The binder, an antibody Fv, covered a mostly helical surface toward the C-terminal end of its target, where exposed leucines lay beside a run of acidic residues. The target was a HeH/LEM domain-containing protein from an unclassified Anaerococcus, and the sequence used may be just one domain of it. All structures and binding effects here were model predictions, and experiments might show otherwise.

Target sequence: MLVKTNRKFYDVLEDAYRNVGDEFEVTKERYIDLNNKVSGFVSAVEAKEVEANDPLDNLTVNELKDLLDADGIEYDSKAKKEDLKALLNK

Starting design: VH: QVQLQQSGAELVKPGASVKLSCTPSGFDITGYYMQWVKQRPEQGLEWIGRISPKVGFTKYDPKFQGKATITADTSSNTAYLQLSSLTSEDTAVYYCASEVISGDLEGSLGYWGQGTTVTVSS VL: DIEMTQSPSSLGVSVGEKVTMSCKSSQNVPKNKYGKIFLAWYQQKPGQSPKLLIYWASNRESGVPDRFTGTGSGTDFTLTISSVKAEDLAVYYCQQKYNYLFTFGAGTKLELK

In silico complex, binder last:
């Protein structure tokens, strides 16, 4: 995960000097460890989301129908997953 | 007892961005659409958009496309509204509200936050 | 393209009067799969958040006094207050849901004469 340091420090694990505002990669475990030692030591940098997947891709046919029902959208009871997603994305 | 707690007032400069938060108590946001509504001083209500936090599925009024970004964090039970490229037209009170996905009150905004005032000044 | 037209825009009343206000939609207001109409009314008192009064065109939300009555179907909806109290002075908004899209009317402001 990408983090930003809120304190100037020497990173002995990576043999690197870090200034306030420097961004560097850490494991999630190290992120937790650093902030446990000093509160607010590093902040998680919001990663730019990879825009590859439709959030509807992870839903079942029945879950897609529940969303359509919630919005009052009619659909064929025999509609396939792709047809249901197309109705929600309109 | 249900309350939607919104973040505090914001005073910001034109061209900046702001991120508002809404944290319900008394219900889990994954059972709801979390909605955002704008009200300019002495004006009516404008629907901005919504998110299904369970799915991460968002919808916007076309006039807020590119202006507003709605997100949610289910682990903190919090919904967010980010407003970008602020102008004086964005000076308003912003309400979060919830719509039950299934059940009574479907199609209406049953719970409302206290509102967050955003003031865009030069 | 959906419009919700509320009339009158403002209304002066005395305590105890019967009040009727109108909400007209540019198109038939949708229903859920159980036939419930996606039409709601909200009350907003000065300095407060909106509060849901009526959902599904005619159902009072919990805690709403029975002097508030919603009626209508199709494109024409009415909110009636049978005997106005001072605490009812507010702006009243109607709202419909079409698919995901919420549309509010411009409001009817209820004021003392």
């Amino acid at each position: 995960m990408l983090v930003k340091t809120n304190r100037k420090f020497y990173d002995v694990l990576e043999d690197a000097y870090r200034n306030v505002g420097d961004e560097f990669e850490v494991t999630k475990e190290r992120y937790i460890d650093l902030n446990n030692k000093v509160s607010g030591f590093v902040s998680a940098v919001e990663a730019k989301e990879v825009e590859a997947n439709d959030p509807l891709d992870n839903l079942t046919v029945n879950e897609l129908k529940d969303l359509l029902d919630a919005d009052g959208i009619e659909y064929d009871s025999k509609a396939k997953k792709e047809d249901l997603k197309a109705l929600l994305n309109k | 007892q249900v309350q939607l707690q919104q973040s505090g007032a914001e005073l910001v400069k034109p061209g900046a961005s702001v991120k508002l938060s809404c944290t319900p108590s008394g219900f889990d946001i994954t059972g709801y659409y979390m909605q955002w509504v704008k009200q300019r001083p002495e004006q009516g209500l404008e629907w901005i958009g919504r998110i299904s936090p369970k799915v991460g599925f968002t919808k916007y009024d076309p006039k807020f496309q590119g202006k507003a970004t709605i997100t949610a964090d289910t682990s903190s039970n919090t919904a967010y509204l980010q407003l970008s490229s602020l102008t004086s037209e964005d000076t308003a009170v912003y309400y979060c509200a919830s719509e039950v996905i299934s059940g009574d009150l479907e199609g209406s905004l049953g719970y409302w936050g206290q509102g967050t005032t955003v003031t865009v000044s030069s | 393209d959906i419009e919700m037209t509320q009339s009158p825009s403002s209304l002066g009343v005395s305590v105890g009067e019967k009040v009727t206000m109108s909400c007209k939609s540019s198109q038939n207001v949708p229903k859920n799969k159980y036939g419930k109409i996606f039409l709601a009314w909200y009350q907003q008192k000065p300095g407060q958040s909106p509060k849901l009064l009526i959902y599904w065109a005619s159902n009072r939300e919990s805690g709403v006094p029975d002097r508030f009555t919603g009626t209508g179907s199709g494109t024409d909806f009415t909110l009636t207050i049978s005997s106005v109290k001072a605490e009812d002075l507010a702006v009243y908004y109607c709202q419909q849901k079409y698919n995901y899209l919420f549309t509010f009317g411009a409001g009817t402001k209820l004021e003392l004469k």

Residues are numbered sequentially along each chain, not by an antibody scheme. Binder residues are marked heavy or light. At the start, heavy CDR-H2 lay on the target's Pro55, Leu56, Leu59 and Leu88, and heavy Lys59 hydrogen-bonded to the backbone at the target's C-terminus. Heavy Tyr33 rested on the target's Ala70, while heavy Arg50 and light Lys97 formed salt bridges with its Asp71.

The first trial combined heavy F57Y + light K33F. Heavy Phe57 had packed on the target's Leu56 and Leu88, and light Lys33 had lain against its Asp69 in a salt bridge. The variant ranked far lower and yielded no reliable pose. A hydroxyl added beside leucines and a lost charge pair were both plausible costs, but the trial could not separate them.

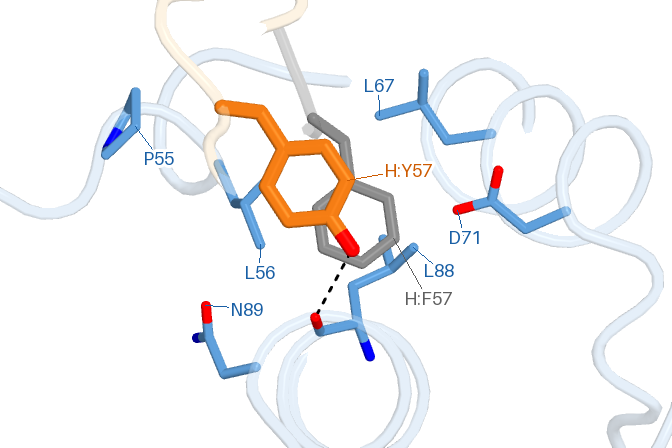
Heavy F57Y among the target's Pro55, Leu56, Leu67 and Leu88, with the old side chain gray, the new one orange and target residues blue. Each close-up shows one of several predicted models, with close polar atoms joined by dashes; the text goes by what most predictions agree on, which may be fewer bonds.

The second trial paired heavy F57Y + light K31T, changing the same leucine-facing ring and a lysine that only grazed the target's Gly72. Computed binding went down, and the binding geometry was again uncertain. The shared tyrosine was a reasonable suspect, although removing a positive charge near an acidic surface could also have mattered.

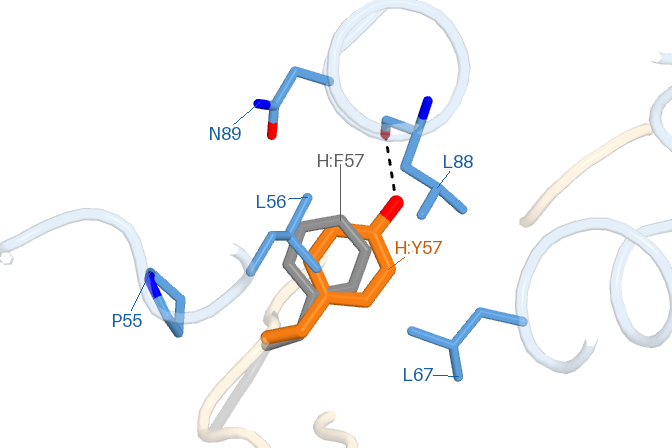
Heavy F57Y with the target's Pro55, Leu56, Leu67, Leu88 and Asn89.

In the third trial, heavy S108A + light N99G, the CDR-H3 serine had no stable contact and the CDR-L3 asparagine packed on the target's Ile73. The calculation favored the pair, which became the working design. Heavy Ala108 stayed clear of the target, and light Gly99 only brushed Asp71 and Ile73. Glycine may have let its loop settle more comfortably, but the contacts did not explain the gain, and neither replacement was tested alone.

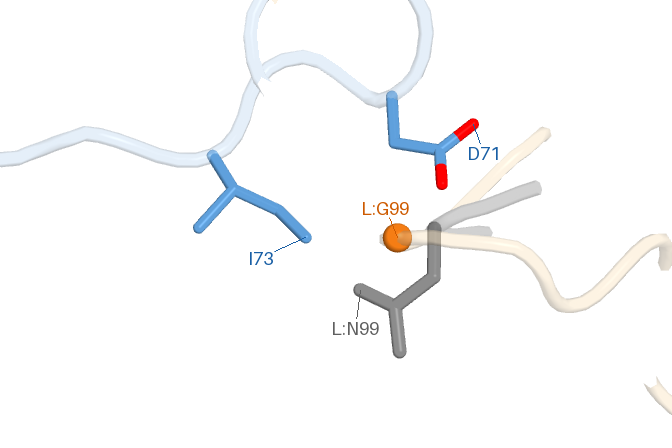
Light N99G beside the target's Asp71 and Ile73.

The fourth trial made heavy F57S + light Y100W. The phenylalanine now covered the target's Pro55 as well as Leu56 and Leu88, while the tyrosine lay at the fringe of Asp71 and Lys90. The predicted effect was strongly negative, with no dependable pose. Serine would leave most of that hydrophobic patch uncovered, and tryptophan may have crowded the edge of the site.

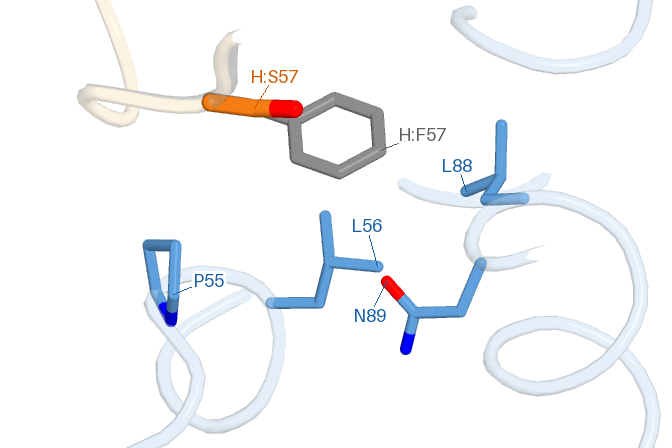
Heavy F57S with the target's Pro55, Leu56, Leu88 and Asn89.

Light I37N, the fifth trial, replaced a CDR-L1 isoleucine that had no lasting contact with the target. The variant was predicted to bind more weakly. The asparagine made no contact either, yet heavy Tyr33 lost its packing on the target's Ala70 while heavy Ile101 gained packing on Asp66 and Leu67. The isoleucine may have supported its loop and so influenced how the whole Fv sat.

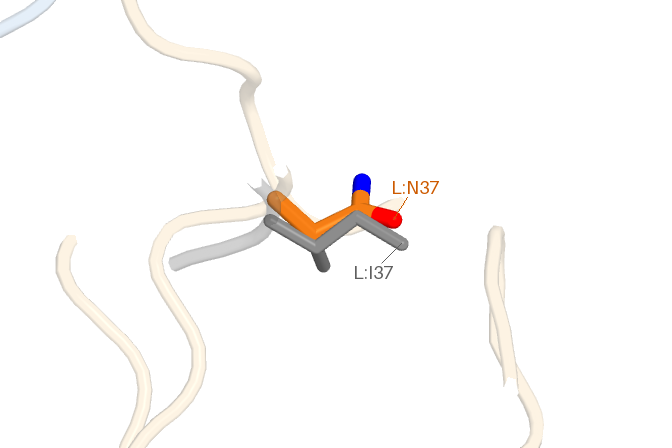
Light I37N, with no target residue near enough to be drawn.

The sixth trial, light P30T, changed another CDR-L1 residue that stood off the target. Computed binding was essentially unchanged, and the replacement was not kept. Threonine also stayed out of contact, suggesting that the loop did not depend on proline's rigidity here.

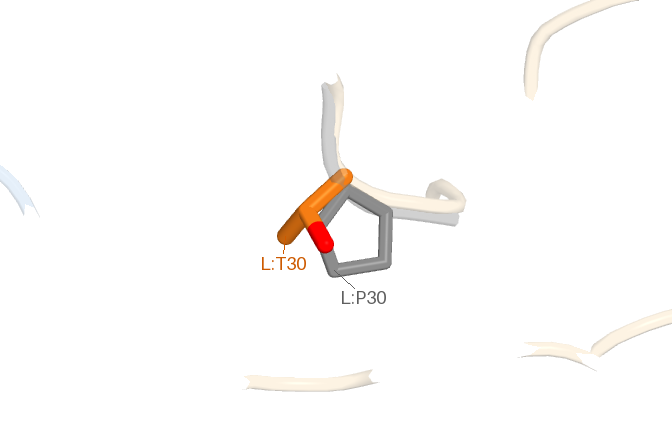
Light P30T, with no target residue within drawing range.

Heavy R50K, in the seventh trial, replaced the arginine that formed a salt bridge with the target's Asp71. It was heavily disfavored by the calculation, and the complex could not be placed with confidence. Since lysine kept the charge, the loss probably reflected geometry: arginine reaches farther, and its flat guanidinium group can engage both oxygens of a carboxylate.

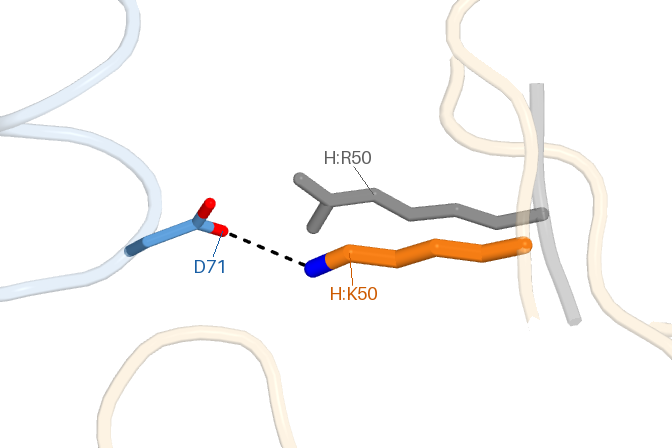
Heavy R50K and the target's Asp71.

The eighth trial was light E61A, at a CDR-L2 glutamate with no steady target contact. It ranked about level with the working design, which was retained. Alanine was likewise out of reach, so removing a negative charge this far from the acidic patch apparently did little.

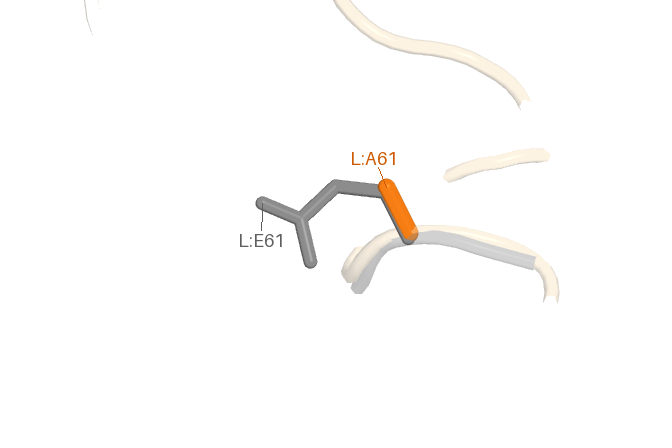
Light E61A, with no target residue close enough to show.

For the ninth trial, light F38Y + light Y100D altered a phenylalanine packed on the target's Asp71 and Gly72 and the tyrosine that skimmed Asp71 and Lys90. Computed binding fell sharply, leaving no trustworthy pose. The aspartate could have repelled Asp71, and the added hydroxyl may have fitted poorly against the turn at Gly72.

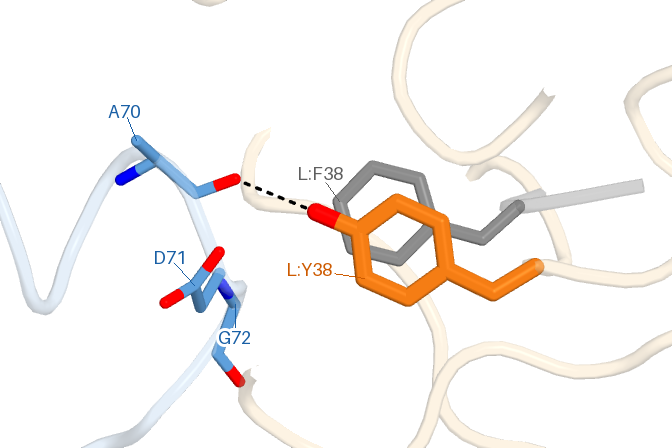
Light F38Y with the target's Ala70, Asp71 and Gly72.

The tenth trial, heavy F57L + light F38Y + light Y100E, changed those two light-chain positions along with the ring covering the target's Pro55, Leu56 and Leu88. This variant ranked far lower, and its placement was unresolved. Leucine kept hydrophobicity but gave up the broad aromatic face. With the added hydroxyl and another acid near Asp71 also present, no single cause could be assigned.

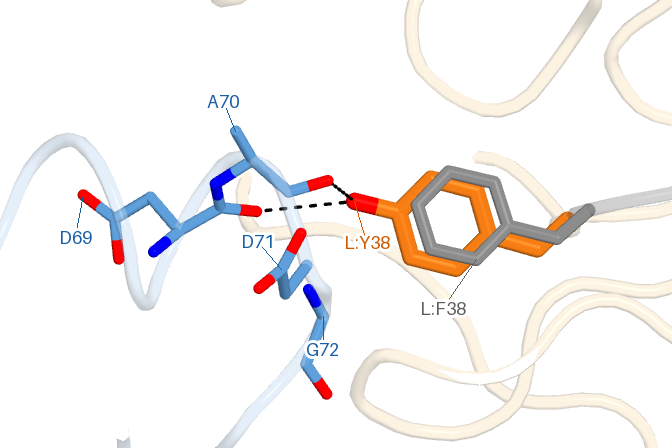
Light F38Y with the target's Asp69, Ala70, Asp71 and Gly72.

In the eleventh trial, heavy I101F enlarged a CDR-H3 residue that just reached the target's Ala70. The predicted effect was about neutral, and the working design stood. The pose shifted and the phenylalanine found no stable contact, so the extra bulk seemed to buy no packing.

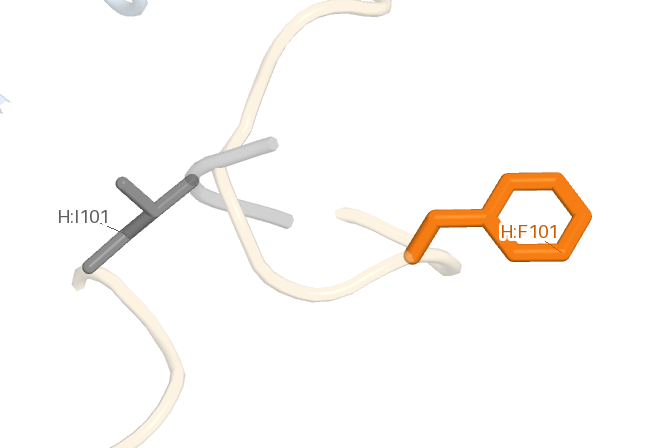
Heavy I101F, with no target residue near enough to appear.

The twelfth trial brought together heavy I101P + light K33R + light F38L. The isoleucine had grazed the target's Ala70, the lysine had paired with Asp69, and the phenylalanine had lain on Asp71 and Gly72. The variant was predicted to bind much more weakly and had no well-defined pose. Proline might have bent CDR-H3, arginine might have altered the salt bridge's geometry, or leucine might have covered the turn less well.

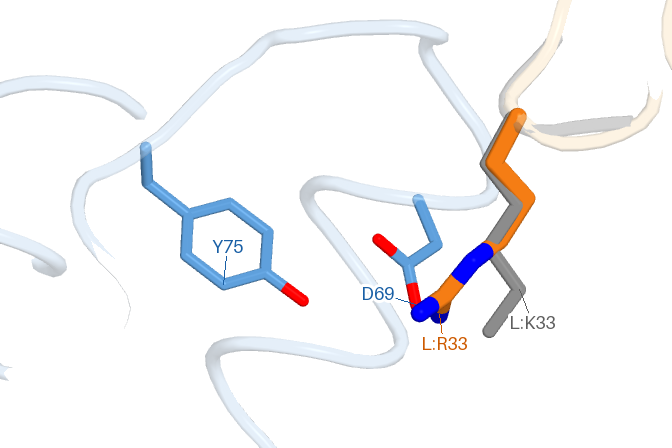
Light K33R with the target's Asp69 and Tyr75.

Heavy F57P made up the thirteenth trial, replacing only the ring on the target's Pro55, Leu56 and Leu88. The calculation strongly disfavored it and settled on no reliable pose. Proline both removed the aromatic surface and constrained the backbone. Together with the tyrosine, serine and leucine variants, this suggested that the patch suited a large, wholly nonpolar ring, though those others all carried additional replacements.

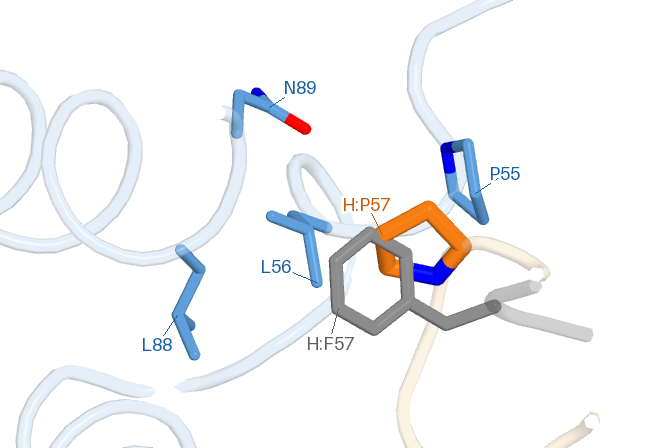
Heavy F57P with the target's Pro55, Leu56, Leu88 and Asn89.

The fourteenth trial rewrote a stretch of CDR-H3 with heavy D104E + heavy L105P + heavy E106I, where none of the old residues had held a target contact. Computed binding went up, and this became the working design. Heavy Pro105 packed on the target's Asp69 and Ala70, while its two new neighbors remained out of contact. Heavy Tyr33 gained a hydrogen bond to the backbone of Leu67 and packing on Asp71, and heavy Val55 reached Asn58. A stiffer loop carrying less negative charge may have seated better on the acidic helix, but the credit belonged to the set.

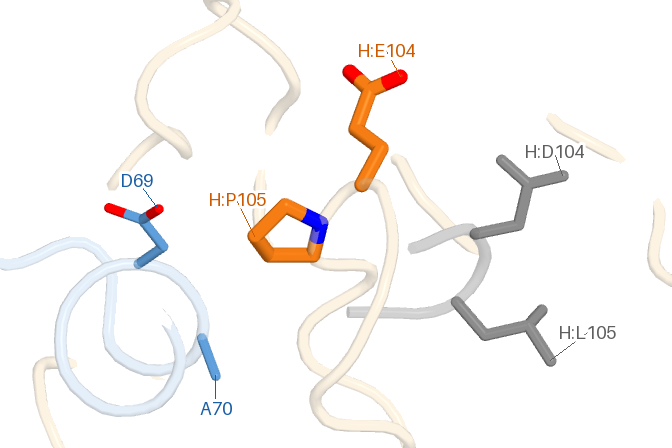
Heavy L105P and heavy D104E with the target's Asp69 and Ala70.

The fifteenth trial was heavy Y33H + light K31L + light K97Y. Heavy Tyr33 had packed on the target's Leu67, Ala70 and Asp71 and bonded to the Leu67 backbone, and light Lys31 had brushed Gly72. Light Lys97 had packed and formed a salt bridge with Asp71 while hydrogen-bonding to the Ala70 backbone. The predicted effect was large and negative, with no credible pose. Shortening the central ring and removing two positive charges probably undid much of the network around Asp71.

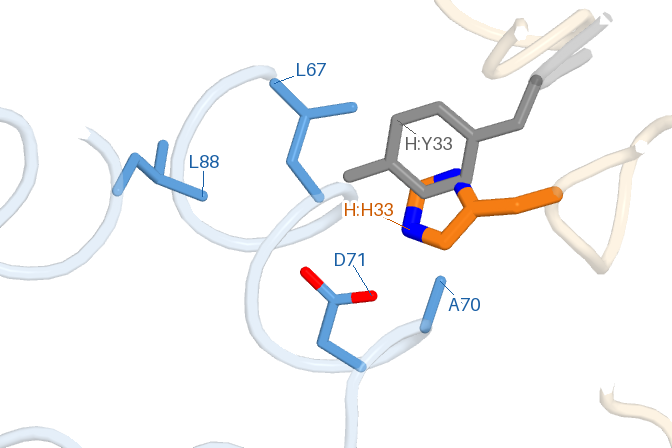
Heavy Y33H with the target's Leu67, Ala70, Asp71 and Leu88.

The sixteenth trial, heavy S52V, changed a CDR-H2 serine that made only glancing contact with the target's Leu67. The variant was predicted to bind more tightly and took over as the working design. Valine packed on Leu67, and heavy Tyr33 gained a hydrogen bond to Asp71. A compact nonpolar side chain probably filled space beside the leucine that the small, polar serine had left open.

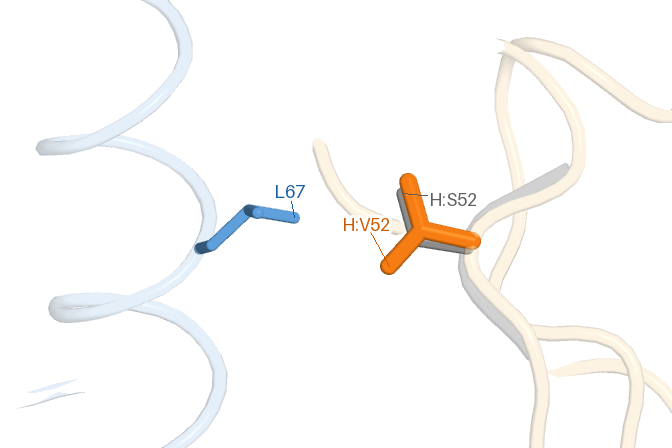
Heavy S52V and the target's Leu67.

The seventeenth trial combined heavy V52L + light Y100E, replacing the valine on the target's Leu67 and the tyrosine bordering Asp71 and Lys90. It ranked lower. Leucine still packed on Leu67, but the glutamate put a negative charge close to Asp71, and heavy Tyr33 lost both its hydrogen bonds and its packing on Ala70. Charge repulsion, the larger leucine nudging the tyrosine aside, or both could have been responsible.

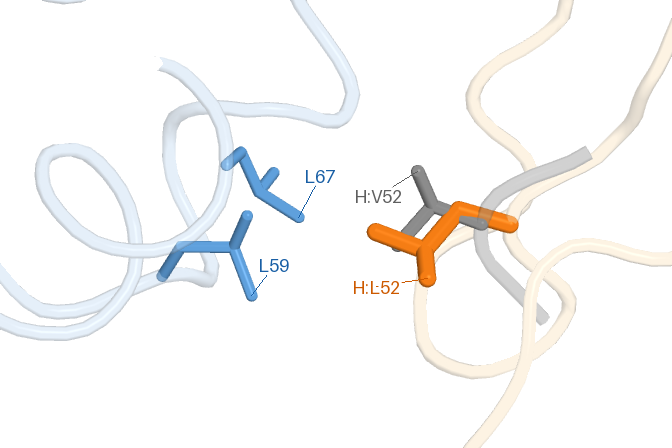
Heavy V52L with the target's Leu59 and Leu67.

The best design overall came from the sixteenth trial. It carried heavy S52V + D104E + L105P + E106I + S108A and light N99G, ranked far higher than the start, and had a confidently predicted interface.

Final design: VH: QVQLQQSGAELVKPGASVKLSCTPSGFDITGYYMQWVKQRPEQGLEWIGRIVPKVGFTKYDPKFQGKATITADTSSNTAYLQLSSLTSEDTAVYYCASEVISGEPIGALGYWGQGTTVTVSS VL: DIEMTQSPSSLGVSVGEKVTMSCKSSQNVPKNKYGKIFLAWYQQKPGQSPKLLIYWASNRESGVPDRFTGTGSGTDFTLTISSVKAEDLAVYYCQQKYGYLFTFGAGTKLELK

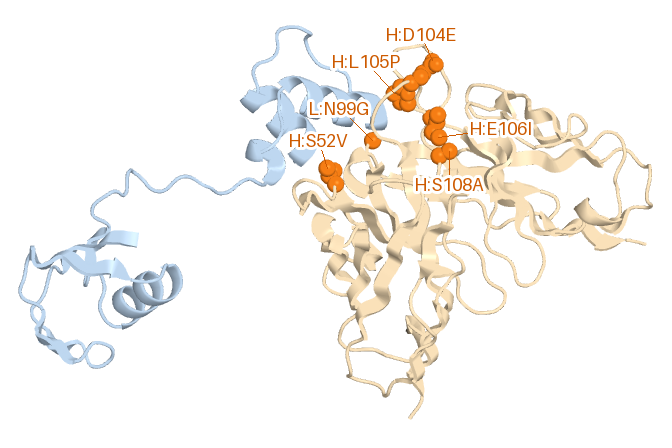
The whole final complex, with the target pale blue, the binder pale orange and side chains that differ from the start as orange spheres.

The predictions favored nonpolar cover over the target's leucines: heavy Phe57 on Pro55, Leu56 and Leu88, heavy Val55 on Pro55, Asn58 and Leu59, and a compact heavy Val52 on Leu67. Along the acidic helix and the following turn, the favored design placed heavy Ile101 on Asp66 and Leu67, heavy Pro105 on Asp69 and Ala70, and light Phe38 on Asp71 and Gly72. The target's Asp71 was the polar center, held by heavy Arg50, light Lys97 and the hydroxyl of heavy Tyr33, with arginine clearly preferred to lysine at heavy position 50. Further lysines completed the site, light Lys33 pairing with Asp69, heavy Lys54 pairing with Glu63, and heavy Lys59 bonding to the backbone from Leu88 to Lys90.

The calculation disfavored every variant that replaced heavy Phe57, light Phe38 or light Lys33, or put an acid at light position 100 near Asp71, although most of that evidence came from combined replacements. It also disfavored a polar asparagine in place of light Ile37, despite that residue's lack of target contact. Overall, the predictions favored keeping the aromatic and positively charged anchors and adding snug nonpolar packing beside them.